Researcher: This site on the BAG domain of bovine BAG family molecular chaperone regulator 5 poses a mixed chemical problem: a nanobody must cover hydrophobic side chains on helices while accommodating both acids and bases around them.

The target sequence is SHKAVWDVLGNLSEIQGEVLSFDGNRTDKNYIRLEELLTKQLLALDAVDPQGEEKCKAARKQAVKLAQNILSYLDLKS

The starting nanobody is EVQLVESGGGLVQPGGSLRLSCAASGFTIKYKDMGWFRQAPGQEREFVALIKFDEGGTDYEDSAKGRFTISRDNAKNTVYLQMNSLKPEDTGVYFCAAVSIGDSGSDDADYWGQGTQVTVSS

Folding the sequences together gives this model.
Amino acid sequence: SHKAVWDVLGNLSEIQGEVLSFDGNRTDKNYIRLEELLTKQLLALDAVDPQGEEKCKAARKQAVKLAQNILSYLDLKS
Amino acid sequence: EVQLVESGGGLVQPGGSLRLSCAASGFTIKYKDMGWFRQAPGQEREFVALIKFDEGGTDYEDSAKGRFTISRDNAKNTVYLQMNSLKPEDTGVYFCAAVSIGDSGSDDADYWGQGTQVTVSS
Repeated sequence: SHKAVWDVLGNLSEIQGEVLSFDGNRTDKNYIRLEELLTKQLLALDAVDPQGEEKCKAARKQAVKLAQNILSYLDLKS
Repeated sequence: EVQLVESGGGLVQPGGSLRLSCAASGFTIKYKDMGWFRQAPGQEREFVALIKFDEGGTDYEDSAKGRFTISRDNAKNTVYLQMNSLKPEDTGVYFCAAVSIGDSGSDDADYWGQGTQVTVSS
């Protein structure tokens, strides 16, 4: 469970870099790909069961907020 | 500034219908789980309905099943609750909430609206 959250955080770091440099619109293949990648990260986080571990639950919540923030930024710049 | 603004509440007779709306500003609802909760005077805020951010579906408290329908319009950044066959026990203040993904309780809501009053009385 904890590994799954850490894997997502690593993925989000890489995706965030691509989002920061993105300069297309909502019909661009790169927009669609980035949105799909970010949505997959949210789905992976949704599936995590922290099993009462507060550090795992907090890390998941942090990762969810990060993914949502990246998506919001992608949406705004398009 | 994040806001959730509920509307559509009112006084209705038993068996009647109401459609609640929740307009969000300051964030997009597209990537958030959204829910409705209700609170009667002197009681705790109770779960009513949830709609998942993806196509993962909806969930309802037992008494709402078959009577209430939660929906969303991402283009209008708005969530709805269609309430049919209303009963006096449905009376309360209805709150819209953005719920943290992976969590299901009111303790994990990121944002709350101020609520809209629903009164079911003859």

Modeller: All structures and outcomes here are computed predictions, untested by experiment. Numbering is sequential along each chain and follows no antibody scheme. The parent sequence is the best design so far.

Researcher: Does the binder attach better after Tyr31Leu in CDR1?

Modeller: No, it is predicted to attach about as before, so tyrosine stays. Leucine gives up the hydrogen bond and packing with target Glu35, keeps Leu71 and the backbone bond to Gln68, and reaches Leu42. Binder Lys30 gains contacts, including a hydrogen bond to the target's own Tyr31, which may compensate.

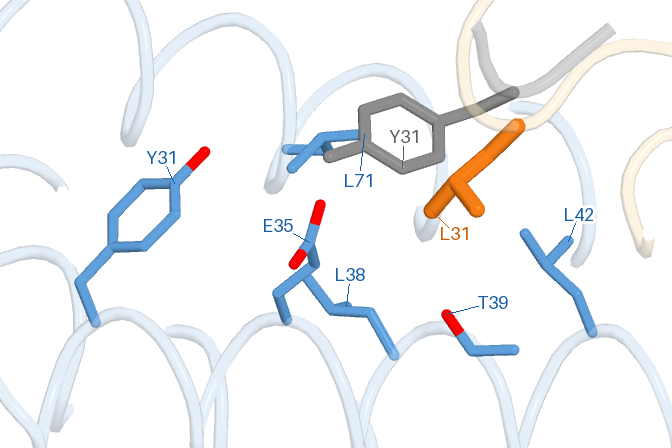
Tyr31Leu, with the old side chain gray, the new one orange and target residues, including Glu35, Leu42 and Leu71, blue. Throughout, dashed lines are the polar contacts of just the one model drawn; the discussion ignores those that don't recur across predictions.

Researcher: Does the Lys32His variant, also in CDR1, bind more tightly or more loosely?

Modeller: Far more tightly, by prediction, and it becomes the parent sequence. Both residues hydrogen-bond to target Gln68 and rest against it, so the contacts don't explain the gain. Possibly a shorter, mostly neutral side chain better suits this lysine-rich target helix.

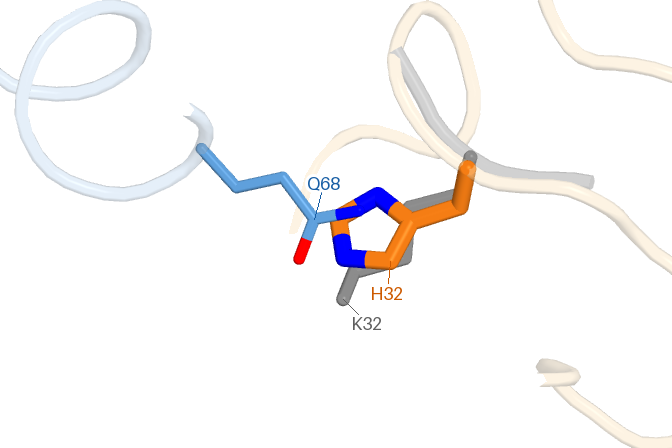
Lys32His beside target Gln68.

Researcher: True or false: the CDR3 variant Asp103Glu and the parent sequence bind about equally?

Modeller: False; the variant is predicted to bind slightly better and is carried forward. Aspartate forms a salt bridge with target Arg60. Glutamate, one methylene longer, keeps it while also lying against Lys57 and pairing with its charge.

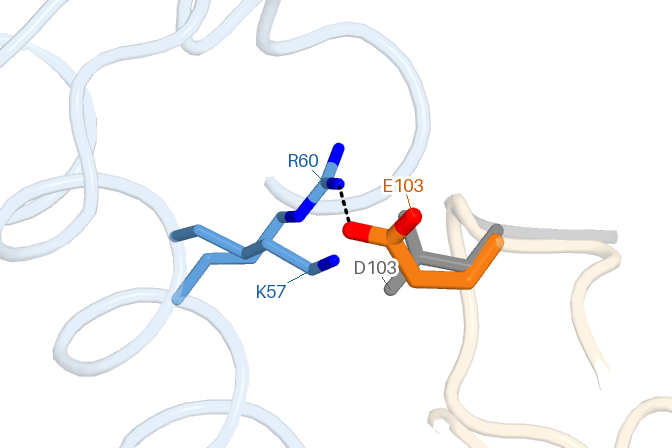
Asp103Glu with target Lys57 and Arg60.

Researcher: Does Ser100Thr in CDR3 weaken or strengthen the association?

Modeller: Neither, as modelled, so serine stays. Threonine's extra methyl allows packing against target Lys61, which serine only grazes. Losses elsewhere, including binder Glu103's salt bridge to target Lys57, may offset that.

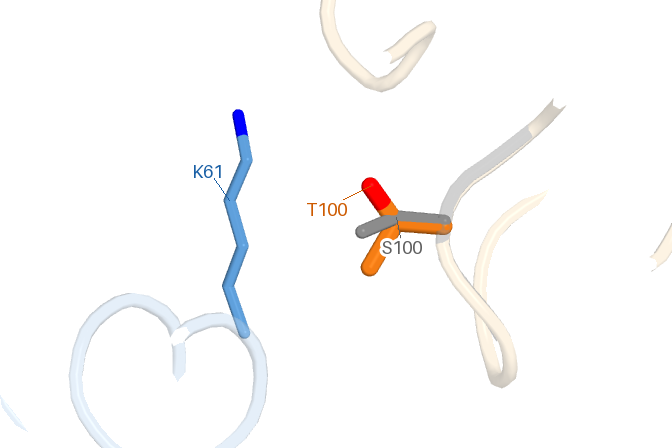
Ser100Thr beside target Lys61.

Researcher: Is Asp107Glu in CDR3 positive, negative or null for affinity?

Modeller: Most likely null for predicted affinity, and it is not kept. Aspartate has no stable target contact, and glutamate only brushes target Lys57 and Lys61. Binder His32 loses its hydrogen bond to target Gln68, and binder Asp54 its contact with target Leu43, without evident cost.

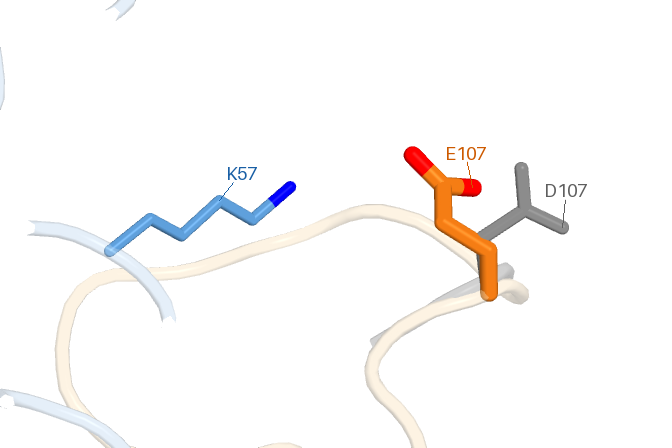
Asp107Glu near target Lys57.

Researcher: With Thr28Lys in CDR1 plus Glu103Tyr and Asp108Tyr in CDR3, does the variant bind less or more avidly?

Modeller: Less avidly, the prediction says, so the parent sequence stands. Either residue at 28 scarcely reaches target Asp75. The tyrosines make only glancing contacts, whereas Glu103 forms salt bridges with target Lys57 and Arg60, and binder Asp108 with Lys57. Losing those charge pairs is the likely cause, though no replacement is isolated.

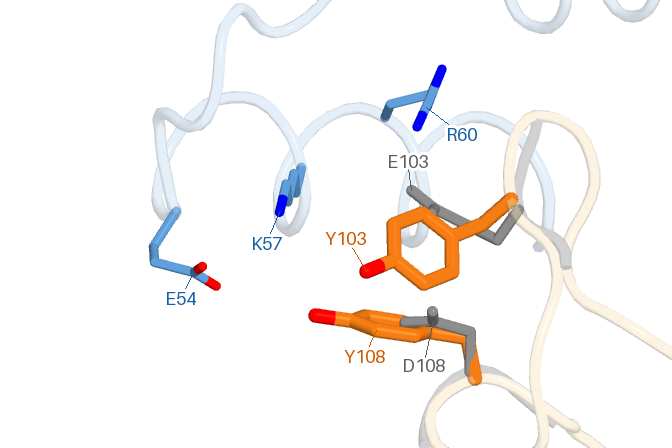
Glu103Tyr and Asp108Tyr with target Glu54, Lys57 and Arg60.

Researcher: Does the binder attach better after His32Thr?

Modeller: No, it is predicted to attach slightly less well, and histidine stays. The smaller threonine hardly meets target Gln68, giving up histidine's hydrogen bond and packing. Binder Gly102 also loses a backbone hydrogen bond to target Arg60, so the cost may arise elsewhere.

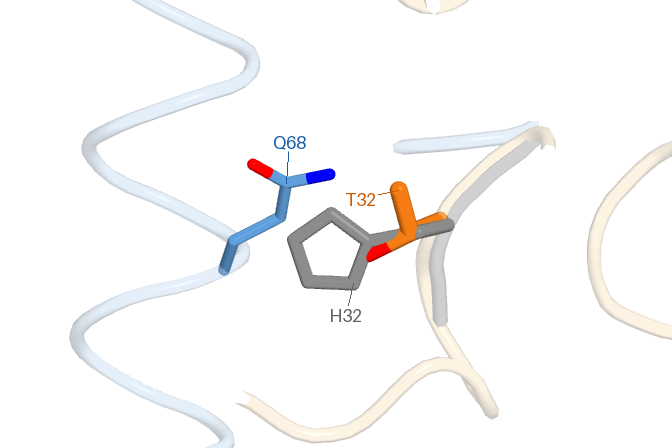
His32Thr beside target Gln68.

Researcher: Is binding tighter or looser with His32Asn?

Modeller: Neither; modelled binding is about the same, and histidine remains. Asparagine's amide preserves the hydrogen bond to target Gln68 without the packing, while two salt bridges disappear elsewhere. The ring itself therefore seems dispensable.

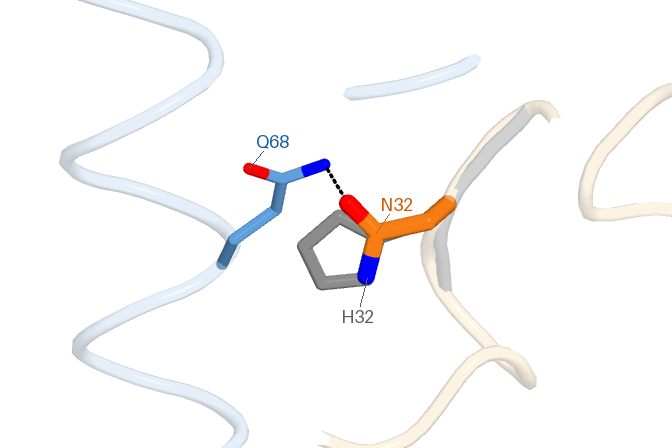
His32Asn beside target Gln68.

Researcher: Suppose I claim that Ile29Phe in CDR1, with Ser100Thr and Ser106Ala in CDR3, leaves binding about equal. True or false?

Modeller: False; computed binding is slightly better, and all three enter the parent sequence. Positions 29 and 106 make no lasting target contact before or after, while Thr100 again settles against target Lys61. Binder Thr28 gains a hydrogen bond to target Ser72, and binder Glu103 loses its bridge to target Lys57. Ser100Thr alone is neutral, so the others may contribute, perhaps through loop shape.

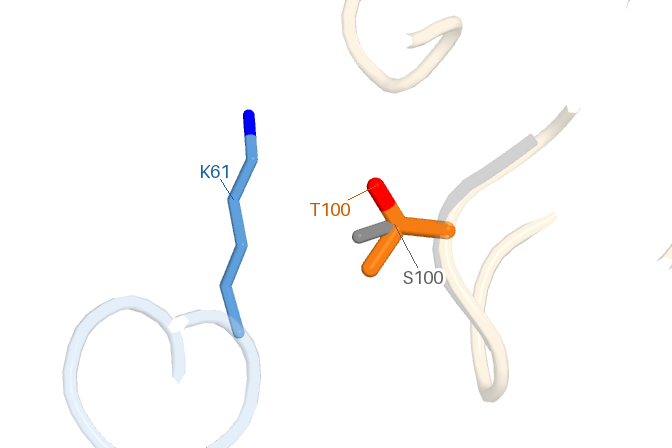
Ser100Thr with target Lys61.

Researcher: Does the reversal Glu103Asp weaken or strengthen the association?

Modeller: It is expected to do neither, and glutamate stays. Both acids pair with target Arg60, and only packing against Lys57 is lost. Glutamate's second salt bridge is already absent from this parent sequence, which may explain why its length no longer helps.

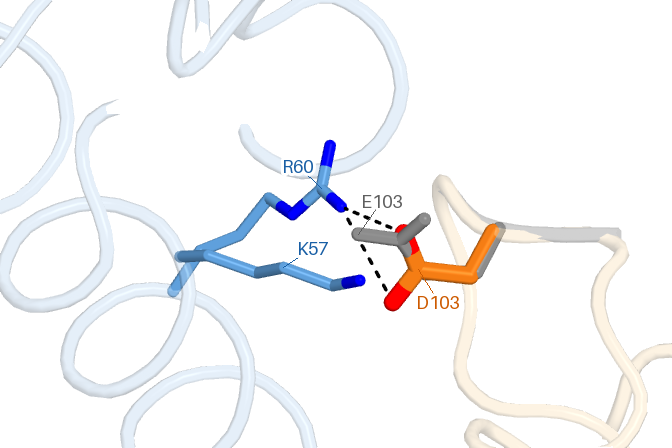
Glu103Asp with target Lys57 and Arg60.

Researcher: How does His32Thr rate in this parent sequence: positive, negative or null?

Modeller: Null, most likely, for computed affinity, so histidine is retained. Threonine again loses the hydrogen bond and packing with target Gln68, but binder Tyr31 now gains contact with target Leu42. The small earlier penalty appears to depend on context.

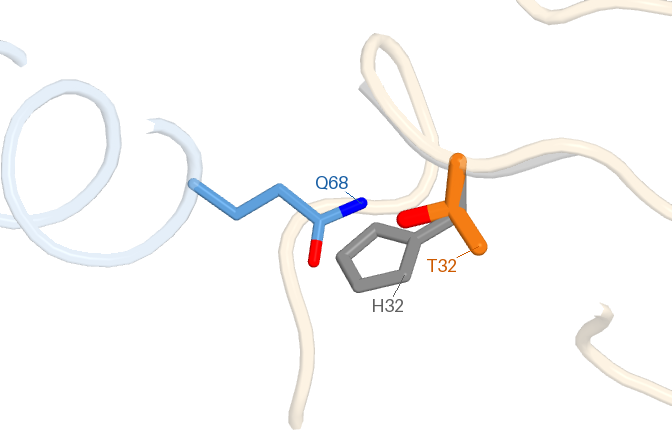
His32Thr near target Gln68.

Researcher: Does combining Phe53Tyr in CDR2 with Ile101Gln and Asp108Glu in CDR3 make binding less or more avid?

Modeller: Far less avid in the prediction, and none is kept. In the parent sequence, Phe53 covers target Thr39, Leu42 and Leu43, binder Ile101 covers target Leu42, Asp46 and Val64, and binder Asp108 pairs with target Lys57. The variant cannot be placed reliably, so its contacts are unknown. Burying polar groups on that largely hydrophobic patch is plausibly costly, but the three effects cannot be separated.

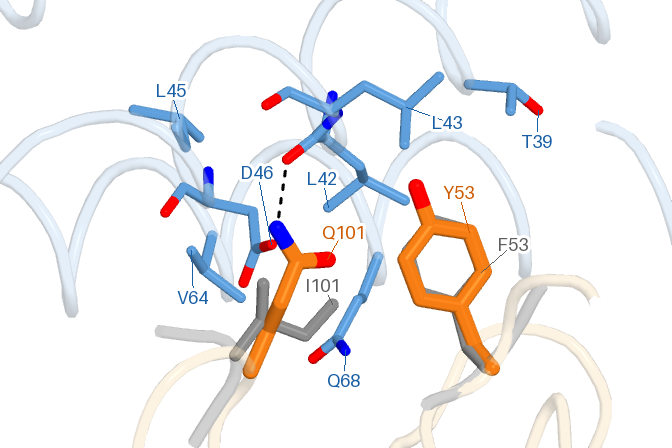
Ile101Gln and Phe53Tyr with target residues including Leu42, Leu43, Asp46 and Val64.

Researcher: Does the binder attach better after Gly102Arg in CDR3?

Modeller: No, it is predicted to attach far less well, so glycine stays. Arginine trades glycine's backbone hydrogen bond to target Asp46 for a salt bridge, but the binder shifts. Despite new contacts with target Ser72 and Asp75, binder Tyr31 loses its hydrogen bond to target Glu35, and binder Phe53 leaves target Leu43. The original arrangement probably lacks room for so large a side chain.

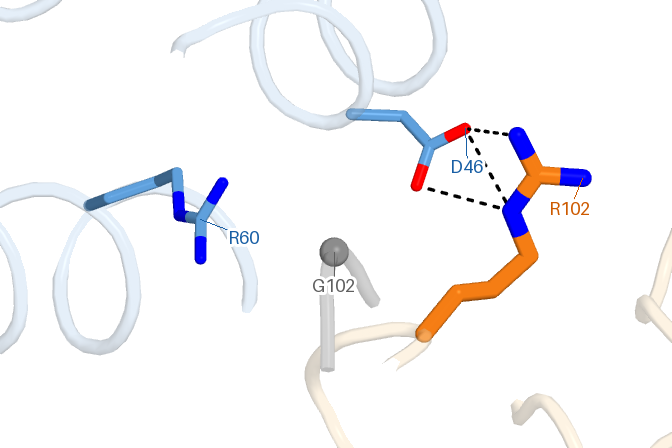
Gly102Arg with target Asp46 and Arg60.

Researcher: With Lys30Tyr and Tyr31Phe in CDR1 and Ile101Lys in CDR3, is binding tighter or looser?

Modeller: Far looser, as modelled, and the parent sequence is unchanged. No trustworthy bound structure emerges. The replacements remove the charge and hydroxyl that engage target Glu35, and put a charge where isoleucine meets target Leu42 and Val64. Any of these could contribute.

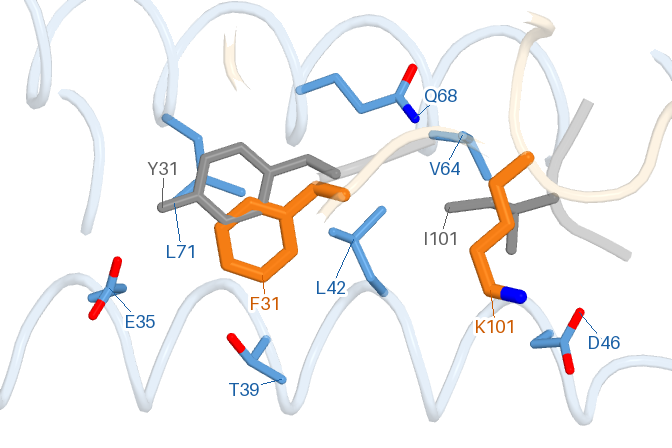
Tyr31Phe and Ile101Lys with target residues including Glu35, Leu42, Val64 and Leu71.

Researcher: Which design is best overall?

Modeller: The one carrying Ile29Phe, Lys32His, Ser100Thr, Asp103Glu and Ser106Ala. It is predicted to bind far better than the start, with a confidently modelled interface.

Its sequence is EVQLVESGGGLVQPGGSLRLSCAASGFTFKYHDMGWFRQAPGQEREFVALIKFDEGGTDYEDSAKGRFTISRDNAKNTVYLQMNSLKPEDTGVYFCAAVTIGESGADDADYWGQGTQVTVSS

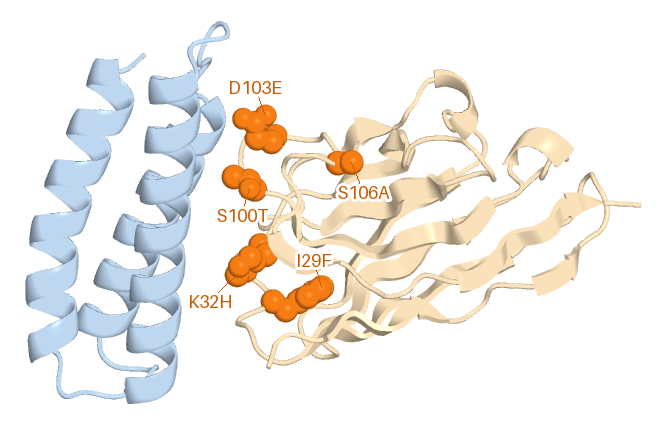
The final complex, with the target pale blue, the binder pale orange and side chains that differ from the start as orange spheres.

Researcher: What does this target want from a binder?

Modeller: The predictions favor hydrophobic residues at binder positions 53 and 101, over target Leu42, Leu43 and Val64. Around them, they favor acids at 103 and 108 facing target Arg60 and Lys57, and binder Lys30 and Tyr31 beside target Glu35, although leucine also serves at 31. Much of that evidence comes from combined replacements.

Single replacements favor glycine at 102 and histidine over lysine at 32, where asparagine and threonine come close. The predictions argue against lysine at 32, arginine at 102 and, more tentatively, removing the CDR3 acids or putting polar groups on the hydrophobic patch.